The target was Prp, a bacterial cysteine protease that processes a ribosomal protein. A nanobody was modelled against a site formed by a helical face, neighbouring strands and the loop between them.

Target sequence: MIRIATNGLTACQITGHAGYAPKGSDIVCAAVTGIWIGLGFSLEAHSDCLIDVKEIDDGYTMTISHPDASSDLLMKAFITSVSVIADSYPKHIKVITS

Starting nanobody: QVQLVESGGGLVQAGGSLRLSCAASGITLSRATNGWYRQAPGKERELVAGIQLVRGRLYYADSVKGRFTISRDNAKNTVYLQMNSLKPEDTAVYYCAAMDHLSGGKQYWGQGTQVTVSS

All structures and binding effects here were predicted by a model, not determined by experiment. Numbering is sequential along each chain rather than by an antibody scheme, and residues belong to the nanobody unless identified as the target's. Each mutant was made from, and compared with, the parent sequence, meaning the best design up to that point.

G104L changed a CDR3 glycine whose only contact was a backbone hydrogen bond to target W36. Predicted binding was improved, and this mutant became the parent sequence. Leucine kept the bond and packed against target W36, I37 and Y60, probably covering a hydrophobic patch that glycine had left bare.

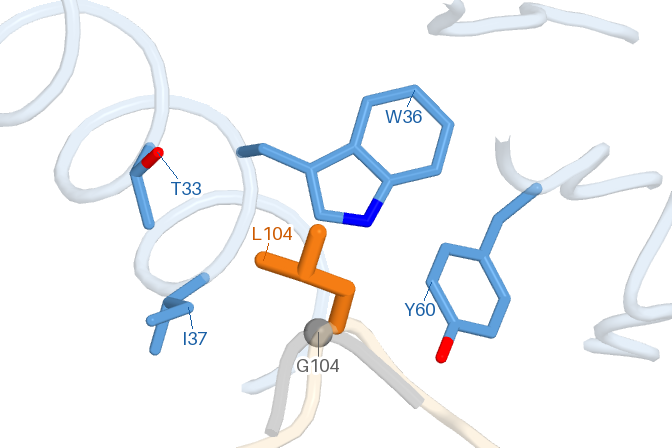
G104L beside target T33, W36, I37 and Y60, with the old side chain in gray, the new one in orange and target residues in blue. Each close-up shows one of several predicted models, with close polar atoms joined by dashes; only those that persist from model to model count as bonds in the text.

L53G removed a CDR2 side chain that lay against target F41, at a position whose backbone bonded to target E44. The modelled interaction got much weaker. No reliable bound structure emerged, suggesting that leucine supplied important packing or that glycine left the loop too flexible.

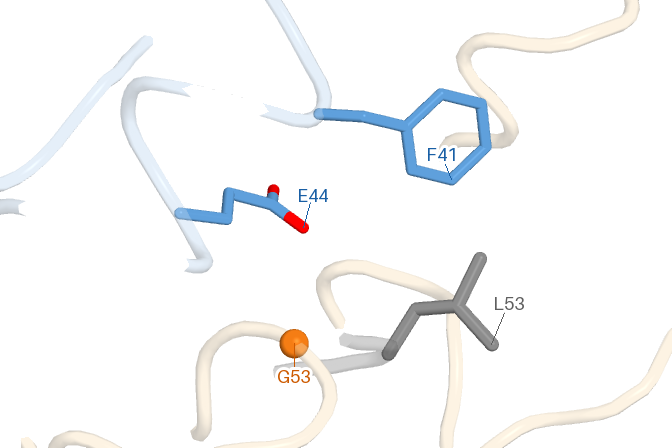
L53G with target F41 and E44.

Q52K and L104W replaced a CDR2 glutamine resting on target E44 and the leucine on the W36 patch of the target. Computed binding went down sharply. Lysine bonded to the backbone of target S47 and C49, while tryptophan reached target I14 and T33 but left I37. Nearby, V54 and R55 lost their hydrogen bonds to target E44, so either larger side chain may have displaced CDR2.

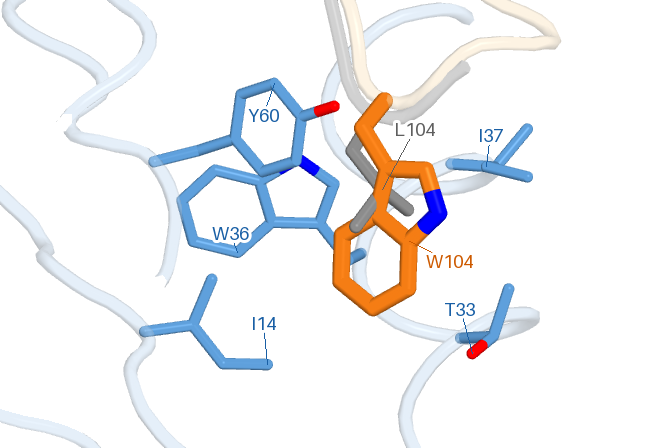
L104W among target I14, T33, W36, I37 and Y60.

Y59W, L104R and G105S changed a CDR2 tyrosine on target L50, the same leucine, and a glycine that grazed target V53. The combination was predicted to be strongly deleterious, and the model could not place it with confidence. Arginine plausibly suited the hydrophobic patch poorly, though it was not tested alone.

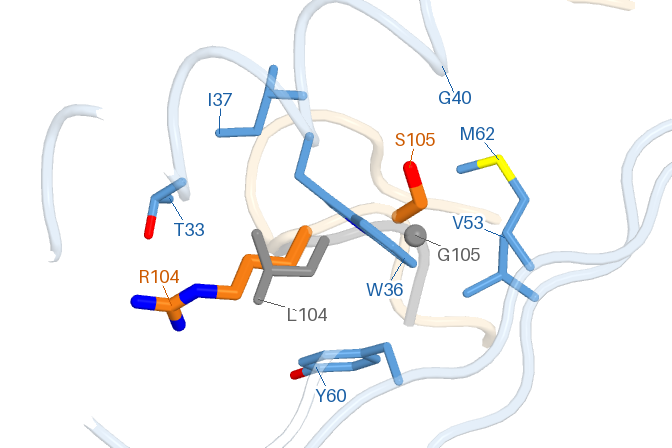
L104R and G105S near target W36, I37, V53 and Y60.

In CDR3, L102Y replaced a leucine on target F41, and K106H a lysine that formed a salt bridge with target E55 and lay against target Y60. The modelled interaction got stronger, and both changes were carried forward. Tyrosine stayed on target F41, while histidine gave up the salt bridge but both packed against and hydrogen-bonded to target Y60. Either ring may have fitted its aromatic neighbour better.

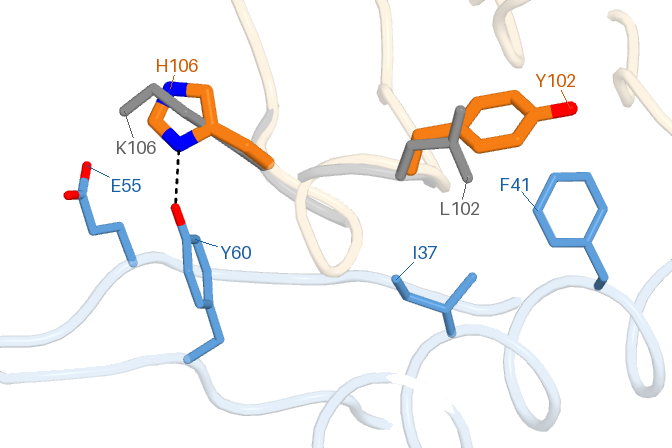
L102Y and K106H with target I37, F41, E55 and Y60.

L29F and R31D changed CDR1 residues without steady target contacts, and Q107K a CDR3 glutamine that only brushed target D52 and V53. This mutant was more likely to bind, by the model, and became the parent sequence. Lysine formed a salt bridge with target D52 and bonded to the backbone of target V53. That charge pairing was the most visible explanation, although the CDR1 changes, still without lasting contacts, could have helped indirectly.

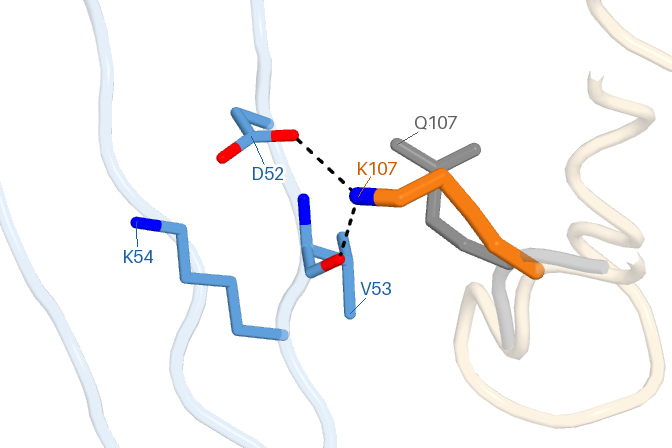
Q107K beside target D52, V53 and K54.

Y59H, S103A and L104I changed the tyrosine on target L50, a CDR3 serine just reaching target Y60, and the leucine on the hydrophobic patch. Predicted binding was greatly reduced. Histidine still met target L50, and alanine made no steady contact. Isoleucine covered the patch, but its backbone bond went to target Y60 instead of W36. Its branching near the backbone may have shifted the loop, though the other changes could also have contributed.

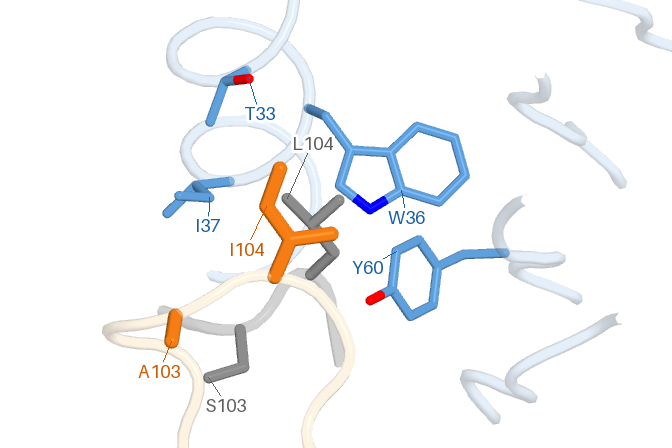
L104I and S103A near target T33, W36, I37 and Y60.

Q52I replaced the glutamine on target E44, which by now also bonded to the backbone of target C49, and K107Q reverted the lysine paired with target D52. Computed binding went down. Isoleucine could not make the side-chain bond, Q107 offered target D52 a hydrogen bond instead of a salt bridge, and L53 lost its contacts with target F41 and E44. Any of these losses might have mattered.

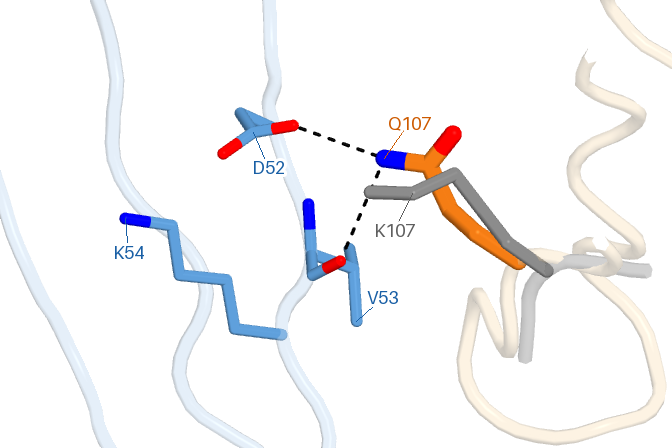
K107Q beside target D52, V53 and K54.

S103R lengthened the serine that skimmed target Y60. The change was predicted to be neutral and was not kept. Arginine made equally little contact, suggesting that this side chain pointed away from the interface.

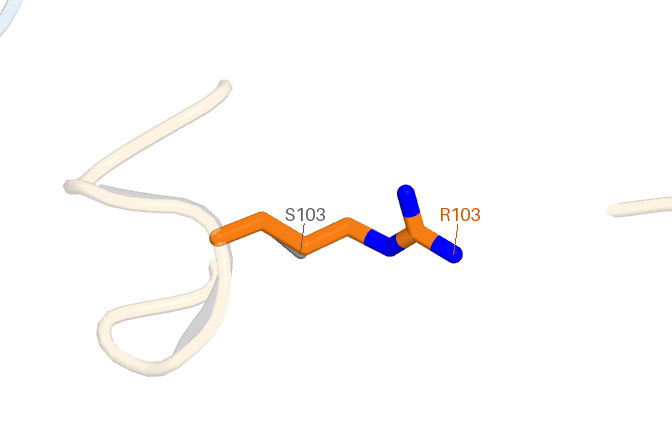
S103R, with no target residue close enough to be drawn.

L53G, removing the leucine on target F41, was next paired with G105Y, at the glycine near target V53. The mutant was far less likely to bind, by the model. Tyrosine made broad contact, including with target I37, F41, E44 and I51, but G53 hardly reached the target and V54 lost its hold on target F41 and E44. Since L53G had been damaging alone, the tyrosine's own effect remained unclear, but its added contacts did not rescue the design.

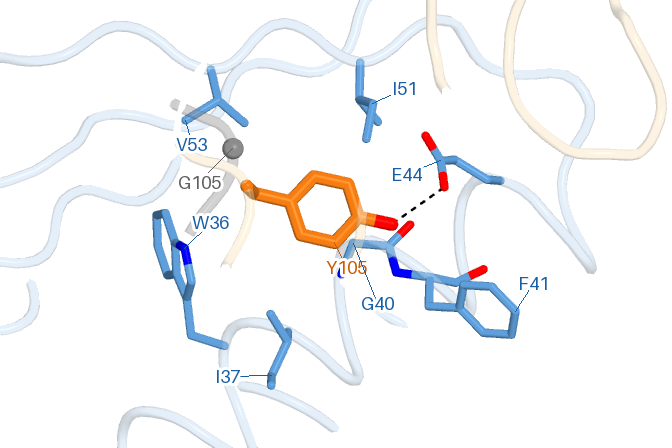
G105Y among target I37, G40, F41, E44, I51 and V53.

A32F enlarged a CDR1 alanine with no steady target contact. Predicted binding was essentially unchanged, and the parent sequence stayed. Phenylalanine found no partner either, which probably explained its lack of effect.

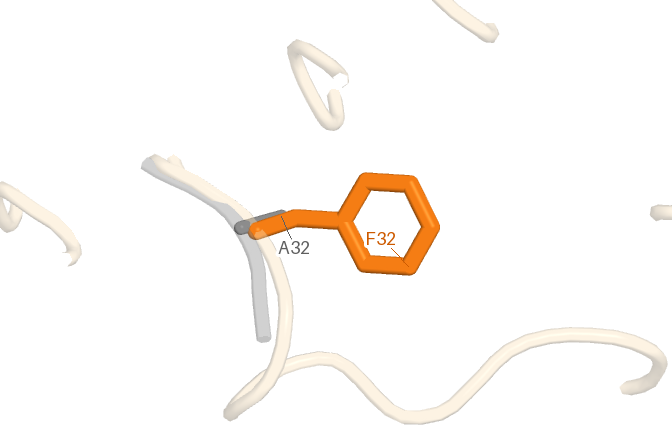
A32F, with no target residue within drawing range.

R55K and R57H changed two CDR2 arginines that formed salt bridges with target D48. R55 also bonded to the backbone of target E44, A45 and S47, and R57 to that of target D48. The modelled interaction got weaker. Lysine kept its salt bridge but only the backbone bond to target S47, and histidine scarcely reached target D48. Arginine's reach and multiple hydrogen-bond donors seemed better suited to this helix end and loop.

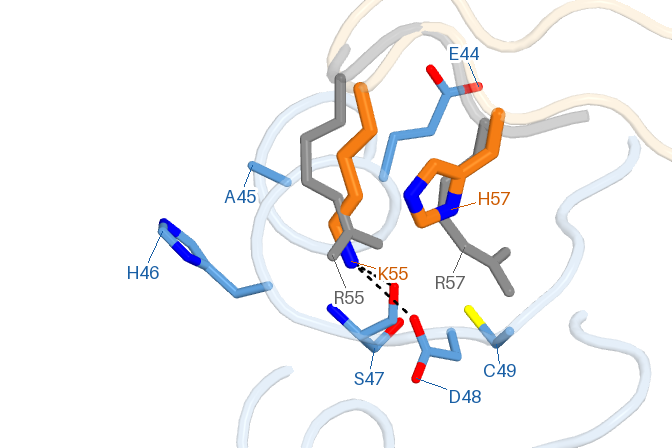
R55K and R57H along target E44, A45, S47 and D48.

V54Y changed a CDR2 valine on target F41, E44 and A45. It came with M99L, at a CDR3 methionine on target I51 and V53, and H101M, at a histidine that touched target G40 and F41 and bonded to target E44. Computed binding went down steeply. Y54 lost target F41 and L99 lost target I51, while M101 reached toward target W36 and M62. Positions 54 and 101 both lost their bonds to target E44, a likely part of the cost.

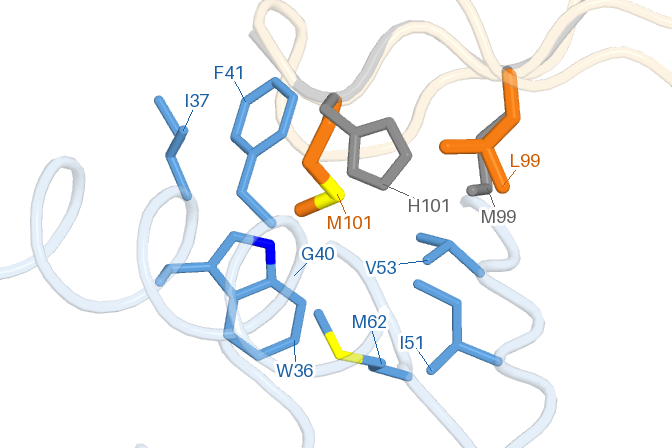
H101M and M99L near target W36, G40, F41, I51, V53 and M62.

Y59F, Y102D and H106K changed the residues lying on target L50, F41 and Y60, respectively. Together they were predicted to be highly deleterious. Phenylalanine kept its packing, but aspartate made only glancing contact with target I37 and F41, and lysine lacked histidine's bond to target Y60. A short, charged side chain was probably a poor cover for that nonpolar surface.

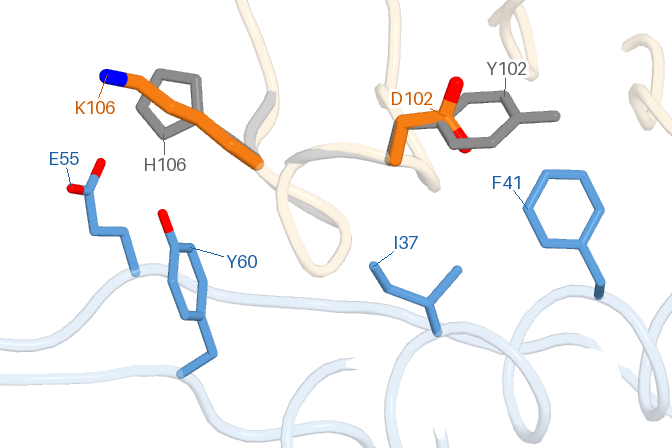
H106K and Y102D with target I37, F41, E55 and Y60.

R55M and Y102E replaced the arginine bonded around target D48 and the tyrosine on target F41. Predicted binding was severely reduced, and no dependable complex was obtained. Methionine could not reproduce arginine's polar bonds, and glutamate again placed an acid beside an aromatic ring, so either could have been responsible.

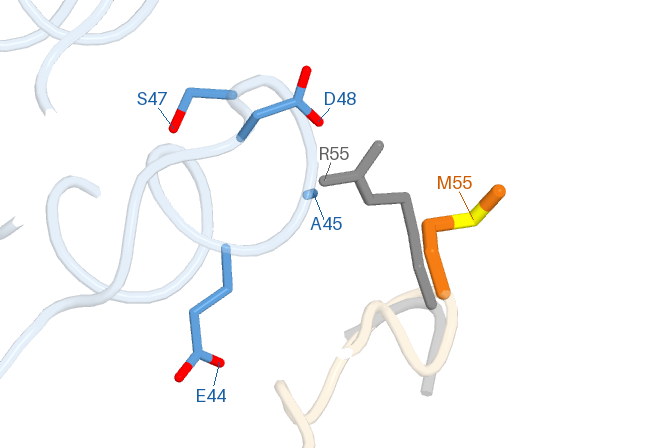
R55M beside target E44, A45, S47 and D48.

V54T and K107R changed the valine on target F41, E44 and A45 and the lysine paired with target D52. The modelled interaction got far weaker. Yet threonine kept the packing and bonded to the backbone of target E44 and A45, arginine kept the salt bridge, and H106 switched its bond from target Y60 to E55. These contacts did not explain so large a drop.

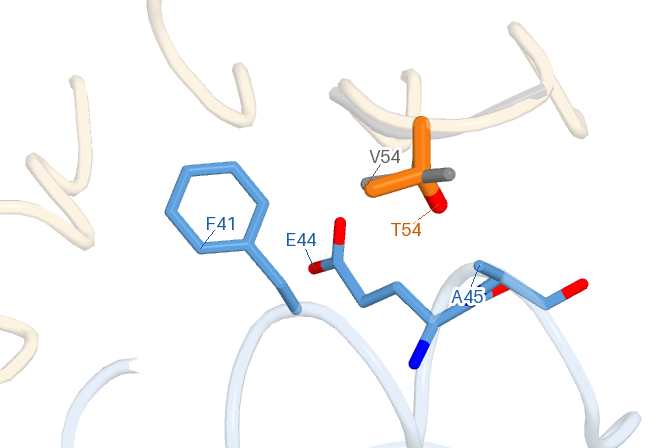
V54T with target F41, E44 and A45.

The best design overall carried L29F, R31D, L102Y, G104L, K106H and Q107K. Its predicted binding was greatly improved over the start, and its interface was modelled with confidence.

Final nanobody: QVQLVESGGGLVQAGGSLRLSCAASGITFSDATNGWYRQAPGKERELVAGIQLVRGRLYYADSVKGRFTISRDNAKNTVYLQMNSLKPEDTAVYYCAAMDHYSLGHKYWGQGTQVTVSS

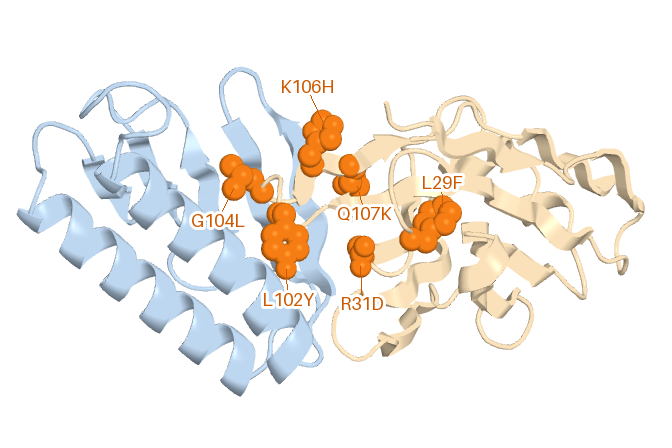
The final complex, with the target in pale blue, the nanobody in pale orange and side chains that differ from the start as orange spheres.

The predictions favored nonpolar cover for the target's helical face: leucine at 104 on target W36, I37 and Y60, and L53, V54 and Y102 around target F41. They favored polar partners for target E44, supplied by T33, H101 and the CDR2 backbone, with Q52 bonding to target C49. At the acidic edges, the preferred design placed arginines at 55 and 57 by target D48 and lysine at 107 by target D52. Along the strands, Y59 covered target L50, M99 covered target I51 and V53, and H106 met target Y60.

The clearest thing to avoid was glycine at 53. Acids at 102, replacements for L104 or V54, and loss of the CDR2 arginines also accompanied weaker predicted binding, though only in combined mutants. Larger side chains at 32 and 103 brought no computed benefit, and new contacts generally did not pay when the CDR2 hold on target F41 and E44 was lost.